Engineer: The target is a DinB family protein, with the sequence MIRPETVLESWKTVRQDTAQAVEDFPAAELDFKPVEGMMTFREIVRHILEAGHAIVGMLLDGVENMATPQFRESLQKYMVELPATPDAAALATALRGNMELRSSQLAQRPADFYEQVVTRFDGQQVTRLEMIQFVKEHELTHRAQLFVYLRLKGVVPCTTRRRMAKQQKA

The starting nanobody is QGQLVESGGGLVQPGGSLRLSCADAGDSIGGFDLAWYRQAPGKERELVARIYISGATEYADFVKGRFTISRDNAKSTLYLQMNSLKPEDTAMYYCARSGFLEPLREYWGQGTRVTVSA

Modelled complex:
């Protein structure tokens, strides 16, 4: 049995390390990308923030079908407000503030809210809870990219630093 | 499934202006992040300007102040107004779009040629 509150707490934990990765990355190099055709670090972080903010906003508004052209034309109203070229501090602040906002809004919803079925952007039928799990999975995928970018800049990701610190305890 | 089609390129003298257009013949451009890229012969493709779903805009350093990206969702058209053109702006110009959740799957047009000759 999957519990909504446990999913939300798990997502908060994921987001904390996303925000830490932004703070750990060299602030002057947010436009770095390893090769042509990849997103820059800044673009990946903006994408993480926009996807989570928008999808949860749609769920909270009771949107049931995200796969229609008419719905795609309304996406602008669900976008997070962010400068076109946000710096690292703006990105980290937005990541943390958005998590607090969305998690507090979701925590107020009753259990049957999470059991309702919606249609994803790709036409699949999922519950709202499964859609929130998708948001977390999507963020984890992109956070893994951020961790690679950190390593390319000689920075060890925070999750690894914590694990290494525990291993050094006698 | 639409195909992005660029238009508005041509030959222009230095200091001149052009307005590029990009439309999707089979689909709406609403709900996508949109961009203009360019590629000069022998060079890598580079970002010129981007407009996000939110309406926020981003410009490469080399075009700041000279080019303006805009979109008209009702006409399903992306624009690039290019002013004060320089010979260095000579390139093939491409529009691109990316899905809200699929930013690495950019879809590209065939391009329109801009030639700025002294």
């Amino acid at each position: 049995m999957i519990r909504p509150e446990t999913v939300l707490e798990s997502w908060k934990t994921v987001r904390q390390d996303t925000a830490q990765a932004v703070e750990d990355f060299p602030a002057a190099e947010l436009d770095f990308k390893p090769v042509e055709g990849m997103m820059t670090f800044r673009e990946i972080v903006r994408h993480i923030l926009e996807a989570g903010h928008a999808i949860v906003g749609m769920l909270l508004d009771g949107v049931e079908n995200m796969a229609t052209p008419q719905f795609r034309e309304s996406l602008q109203k669900y976008m997070v407000e962010l400068p076109a070229t946000p710096d690292a501090a703006a990105l980290a602040t937005a990541l943390r503030g958005n998590m607090e906002l969305r998690s507090s809004q979701l925590a107020q919803r009753p259990a049957d809210f999470y059991e309702q079925v919606v249609t994803r952007f790709d036409g699949q039928q999922v519950t709202r809870l499964e859609m929130i799990q998708f948001v977390k999975e999507h963020e984890l995928t992109h956070r893994a990219q951020l961790f690679v970018y950190l390593r390319l800049k000689g920075v060890v990701p925070c999750t690894t630093r914590r694990r290494m610190a525990k291993q050094q305890k006698a | 499934q639409g195909q992005l089609v660029e238009s508005g390129g041509g030959l222009v003298q230095p200091g001149g202006s052009l307005r590029l257009s990009c439309a999707d013949a089979g689909d709406s451009i609403g709900g996508f992040d949109l961009a203009w890229y360019r590629q000069a012969p022998g060079k890598e493709r580079e970002l010129v300007a981007r407009i996000y779903i939110s309406g926020a805009t981003e410009y490469a350093d080399f075009v700041k102040g000279r080019f303006t990206i805009s979109r008209d969702n009702a006409k399903s058209t992306l624009y690039l107004q290019m002013n004060s053109l320089k010979p260095e702006d000579t390139a093939m110009y491409y529009c691109a779009r990316s899905g809200f959740l699929e930013p690495l799957r950019e879809y590209w047009g065939q391009g329109t040629r801009v030639t700025v000759s002294a």

Analyst: Every structure and every effect on binding here is a computer prediction, not a measurement.

Engineer: Numbering each chain sequentially, the first round is P103D in the binder's CDR3. What happens?

Analyst: P103 rests on target M39 and H47. The variant is far less likely to bind, by the model, and has no reliable pose. Aspartate probably suits this contact poorly, and the loop may also miss proline's rigidity.

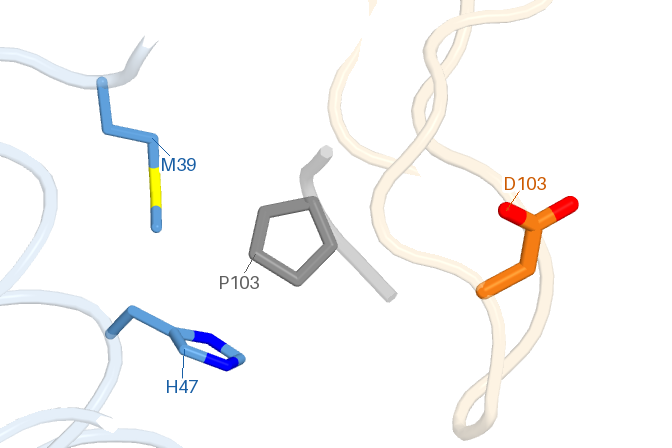
P103D overlaid on the parent pose near target M39 and H47, with the old side chain gray, the new one orange and target residues blue. The close-ups each come from a single predicted structure, whose polar contacts are dashed; the text goes by what most predictions agree on, which may be fewer bonds.

Engineer: What about S54R in CDR2?

Analyst: S54 makes a backbone hydrogen bond to target Q76 and lies against M79. The model finds binding far less likely and cannot place the nanobody with confidence. Arginine may be too long for a spot so close to the target.

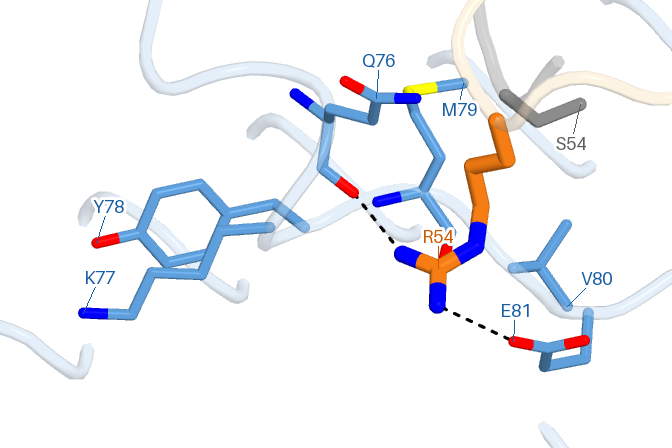
S54R beside the target stretch from Q76 to E81.

Engineer: And its neighbor, I53F?

Analyst: I53 sits against target L75, Q76 and M79. With phenylalanine, predicted binding becomes much less likely, and no dependable pose emerges. Both residues are hydrophobic, so shape is the likely problem: a broad, rigid ring may not fit where isoleucine does.

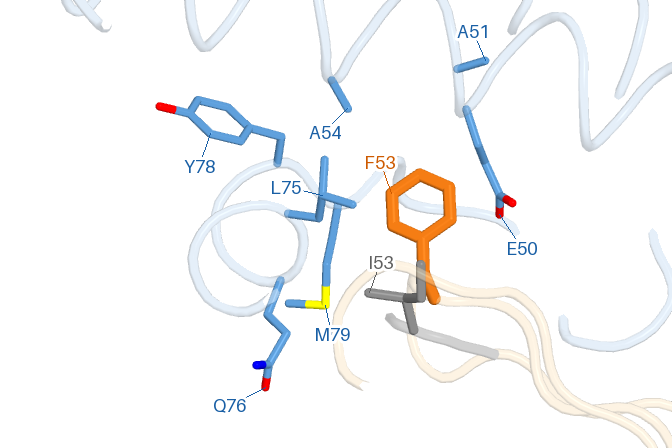
I53F among target residues including L75, Q76 and M79.

Engineer: How does G31Y in CDR1 fare?

Analyst: G31 only grazes target R72 and L75. This variant is far less likely to bind, by the model. Its contacts are uncertain, but the loop may need glycine's small size or backbone freedom.

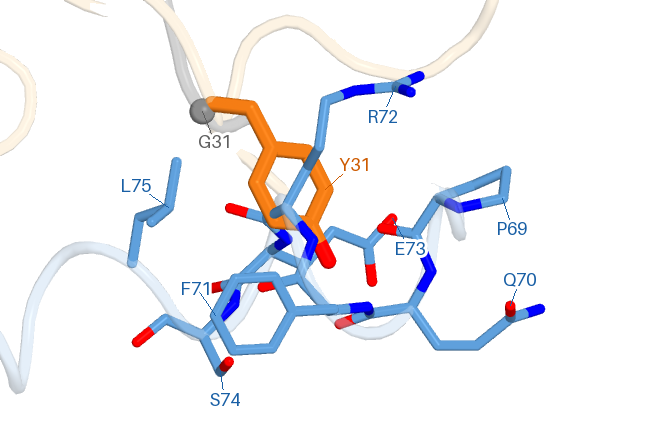
G31Y superimposed on the parent pose, beside target P69 through L75.

Engineer: Next is D27P+S28Q, also in CDR1.

Analyst: D27 forms a salt bridge with target R72, while S28 has no lasting contact. The model rates the pair far less likely to bind and settles on no clear pose. Losing the salt bridge is a plausible cause, though the substitutions cannot be separated here.

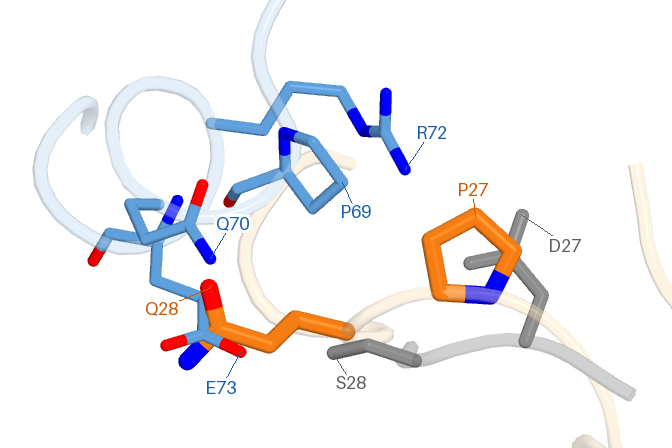
D27P+S28Q overlaid on the parent pose near target P69, Q70, R72 and E73.

Engineer: What does S28T+P103R do?

Analyst: S28 has no steady partner, and P103 lies on target M39 and H47. Binding is far less likely in the model, with no trustworthy pose. Both charges at position 103 have now accompanied a large loss, which suggests proline suits the site, although S28T may contribute.

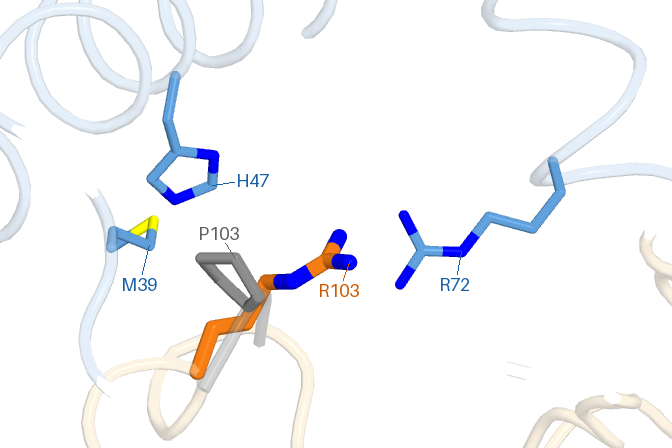
P103R with target M39, H47 and R72.

Engineer: And D27V alone?

Analyst: This replaces the aspartate paired with target R72. By the model, the variant is much less likely to bind, and its placement is unresolved. Valine cannot form a salt bridge, so the result supports a role for that charge pair.

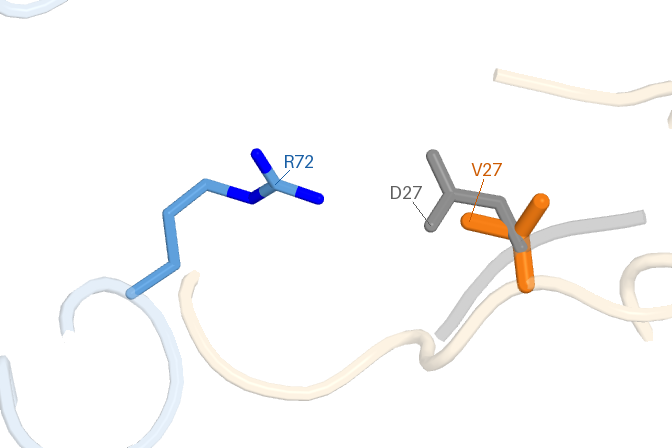
D27V laid onto the parent pose beside target R72.

Engineer: Back in CDR3, what about L101K?

Analyst: L101 nestles against target A51, I55, F121 and F134. Lysine makes binding far less likely, according to the model, and leaves no convincing pose. That patch is nonpolar, so burying a charge there is probably costly.

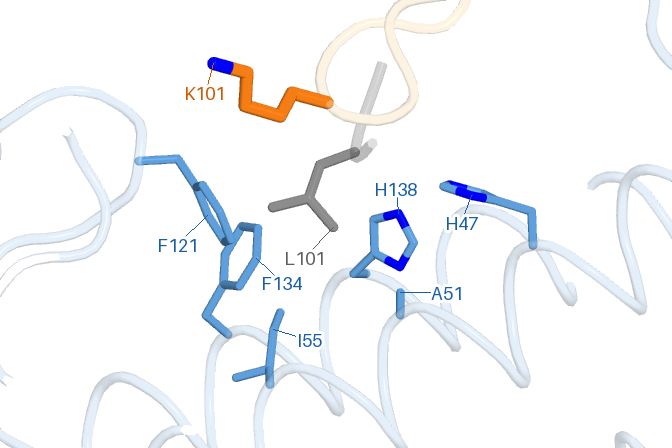
L101K overlaid on the parent pose among target residues including A51, I55, F121 and F134.

Engineer: What comes of I53T+F100K?

Analyst: I53 touches target L75, Q76 and M79, and F100 in CDR3 fills a pocket lined by target E50, A51, A54, L75, M79 and F121. The model puts this variant far below the parent sequence in likelihood of binding, without a reliable pose. Both substitutions bring polar groups to a largely hydrophobic surface, and either could be responsible. The parent sequence is still the starting one.

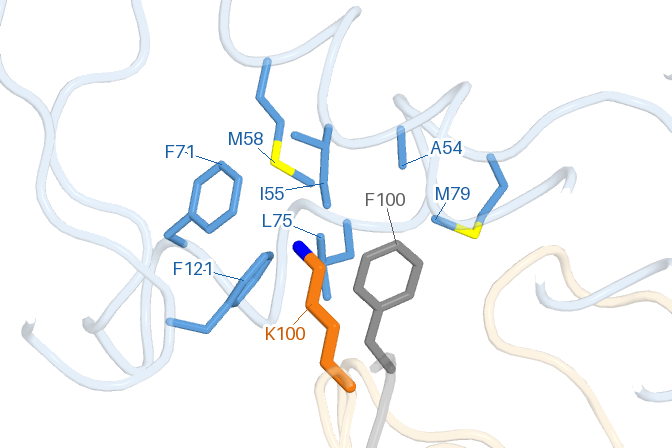
F100K superimposed on the parent pose near target A54, I55, L75, M79 and F121.

Engineer: And F100L?

Analyst: It removes the ring from that same pocket. The variant is more likely to bind, by the model, and becomes the parent sequence. Leucine touches the same target residues, while binder L101 gains a backbone hydrogen bond to target H138 and binder S54 loses its packing against M79. A smaller hydrophobic side chain may let the loop settle differently while keeping the pocket occupied.

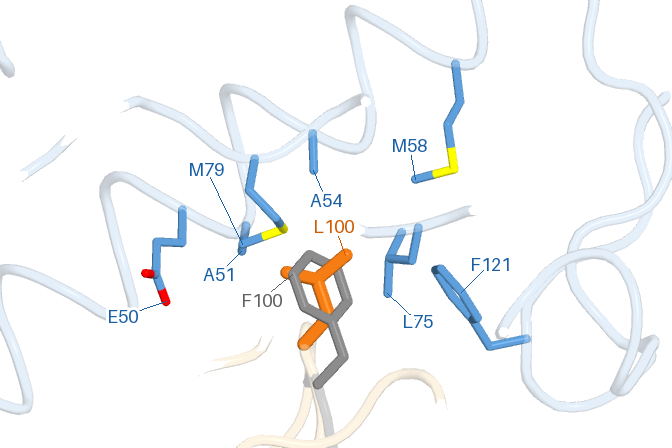
F100L amid target E50, A51, A54, L75, M79 and F121.

Engineer: On that parent sequence, what does F32Y+R105N do?

Analyst: F32 in CDR1 just brushes target R72, and R105 in CDR3 has no stable contact. The model finds this pair far more likely to bind, so both carry forward. Y32 now lies against R72, and N105 hydrogen bonds to the backbone of target M38. Binder S54, L100 and L101 also gain packing against target M79, I55 and H138, respectively. Firmer contacts in two loops may seat the whole nanobody better, but neither substitution can take the credit alone.

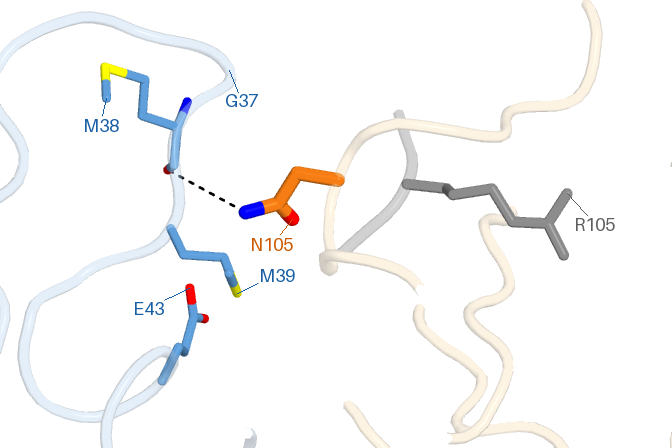
R105N near target G37, M38, M39 and E43, with the old binder laid onto the new pose.

Engineer: The next round combines D33Y+T57I+L100F+L104E.

Analyst: D33 in CDR1 sits near the like charge of target E50, and T57 in CDR2 skims A84. In CDR3, L100 contacts target E50, A51, A54, I55, L75 and M79, and L104 contacts M39 and E43. The combination is more likely to bind, by the model, and is the new parent sequence.

Y33 hydrogen bonds to E50, the restored F100 adds F121, E104 keeps only M39, and I57 still hardly reaches A84. Binder P103 gains packing against target H47, while binder I53 loses Q76 and binder L101 loses I55 and F134. Trading repulsion for a hydrogen bond at E50 is a plausible source of the gain, though no variant isolates it.

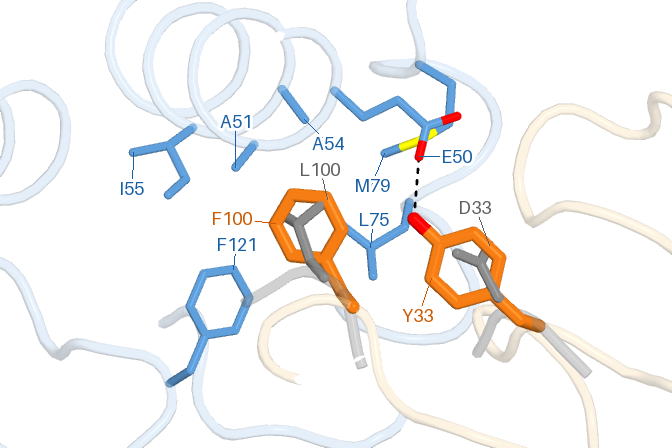
L100F and D33Y with target residues including E50, I55, L75, M79 and F121.

Engineer: What about G30A in CDR1?

Analyst: G30 makes a backbone hydrogen bond to target R72. The modelled likelihood of binding is about the same, so the parent sequence stays. Alanine keeps that bond and adds contact with target E73, while binder S28 switches to a backbone hydrogen bond with R72. There seems to be room for a methyl group but little benefit from it.

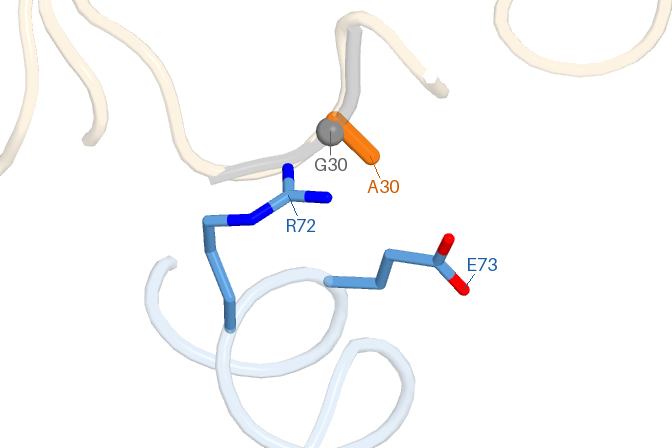
G30A beside target R72 and E73.

Engineer: And S28R+G30R+G31D+L101Y?

Analyst: S28 now hydrogen bonds to target R72 and E73, G30 bonds to R72 through the backbone, and G31 lightly touches R72, E73 and L75. L101 has a backbone hydrogen bond to target H47 and rests on F121. By the model, this variant is far less likely to bind, and it is set aside with no clear pose. The arginines may repel R72, or the larger side chains may crowd either loop, but their shares are unknown.

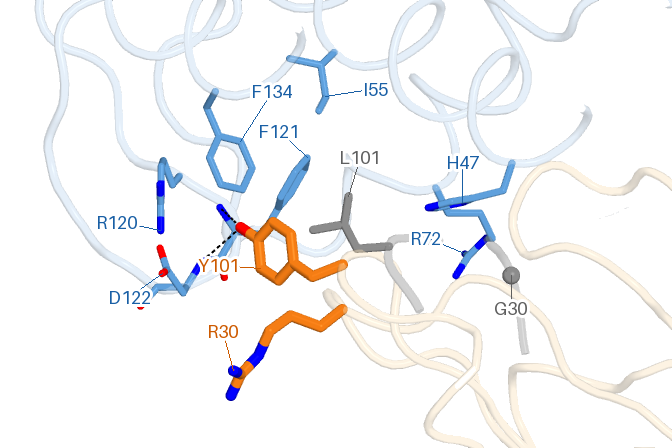
L101Y and G30R with target residues including H47, R72, F121 and F134.

Engineer: How does F100L+L101N compare?

Analyst: F100 occupies its pocket, reaching target I55 and F121, and L101 contacts H47 and F121. The model sees binding as about equally likely, so the parent sequence is kept. L100 retains E50, A51, L75 and M79 and makes a backbone hydrogen bond to H47, which N101 only grazes. Binder Y32 gains a hydrogen bond to target R72, and binder Y52 gains one to the backbone of A84. These bonds may offset the lost packing.

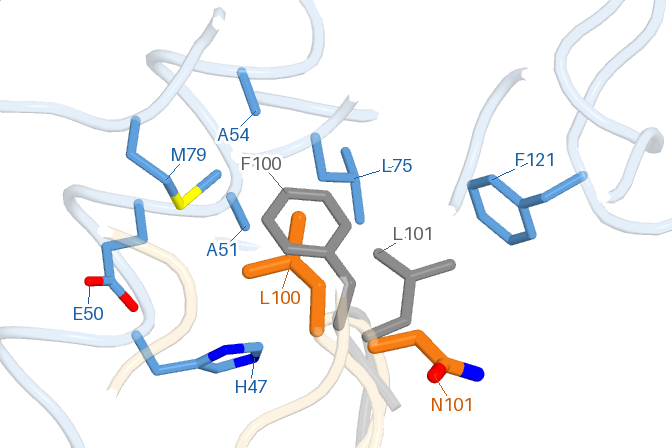
F100L+L101N among target H47, E50, A51, L75, M79 and F121.

Engineer: What happens with D27R+G31A+Y32I+I53L?

Analyst: D27 pairs with target R72, Y32 lies against it, G31 skims R72, E73 and L75, and I53 rests on L75 and M79. Binding becomes far less likely, by the model. The pose shifts: R27 meets target P69, I32 meets H47, A31 has no steady contact, and L53 keeps L75 and M79. Binder S28 and G30 lose their hydrogen bonds, although binder D24 picks up a salt bridge to R72, and F100 and L101 reach target F71 and F134, respectively. Disruption around R72 is the likely cause, consistent with the earlier D27 variants, but no single substitution can be blamed.

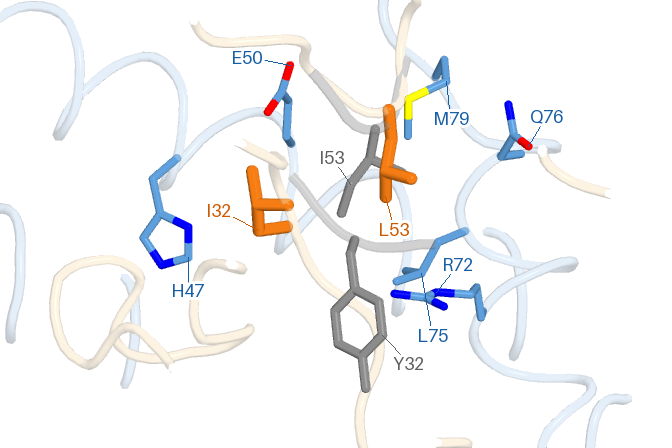
I53L and Y32I with target H47, E50, R72, L75, Q76 and M79.

Engineer: Which design is best overall?

Analyst: The one carrying F32Y+D33Y+T57I+L104E+R105N, which the model finds far more likely to bind than the start. Its sequence is QGQLVESGGGLVQPGGSLRLSCADAGDSIGGYYLAWYRQAPGKERELVARIYISGAIEYADFVKGRFTISRDNAKSTLYLQMNSLKPEDTAMYYCARSGFLEPENEYWGQGTRVTVSA

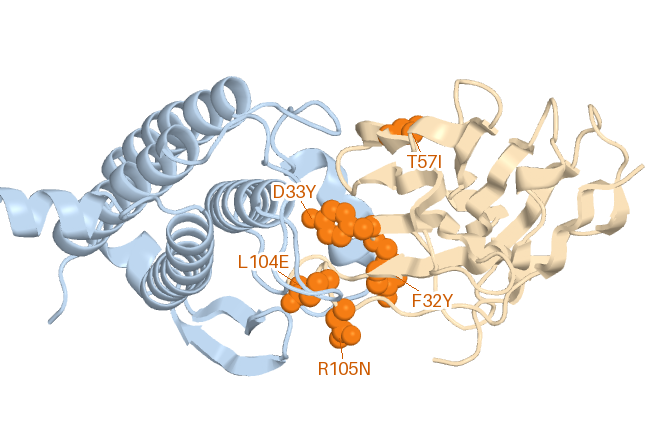
The whole final complex, with the target pale blue, the binder pale orange and side chains that differ from the start as orange spheres.

Engineer: So what does this target want from a binder?

Analyst: The predictions favor a hydrophobic center, with phenylalanine or leucine at binder position 100 against target A51, L75 and M79, and isoleucine at 53 beside it. Around that center they favor polar partners. Binder D27, S28, G30 and Y32 gather at target R72, binder Y33 hydrogen bonds to target E50, and binder R50 pairs with target E43. They also favor keeping the binder's small G31 and S54, and P103 against target H47.

Binder position 101 takes leucine, or asparagine alongside L100, but lysine fares badly. The predictions also argue against bulky residues at 31 or 54, phenylalanine at 53, a charge at 103, and removing the negative charge at 27.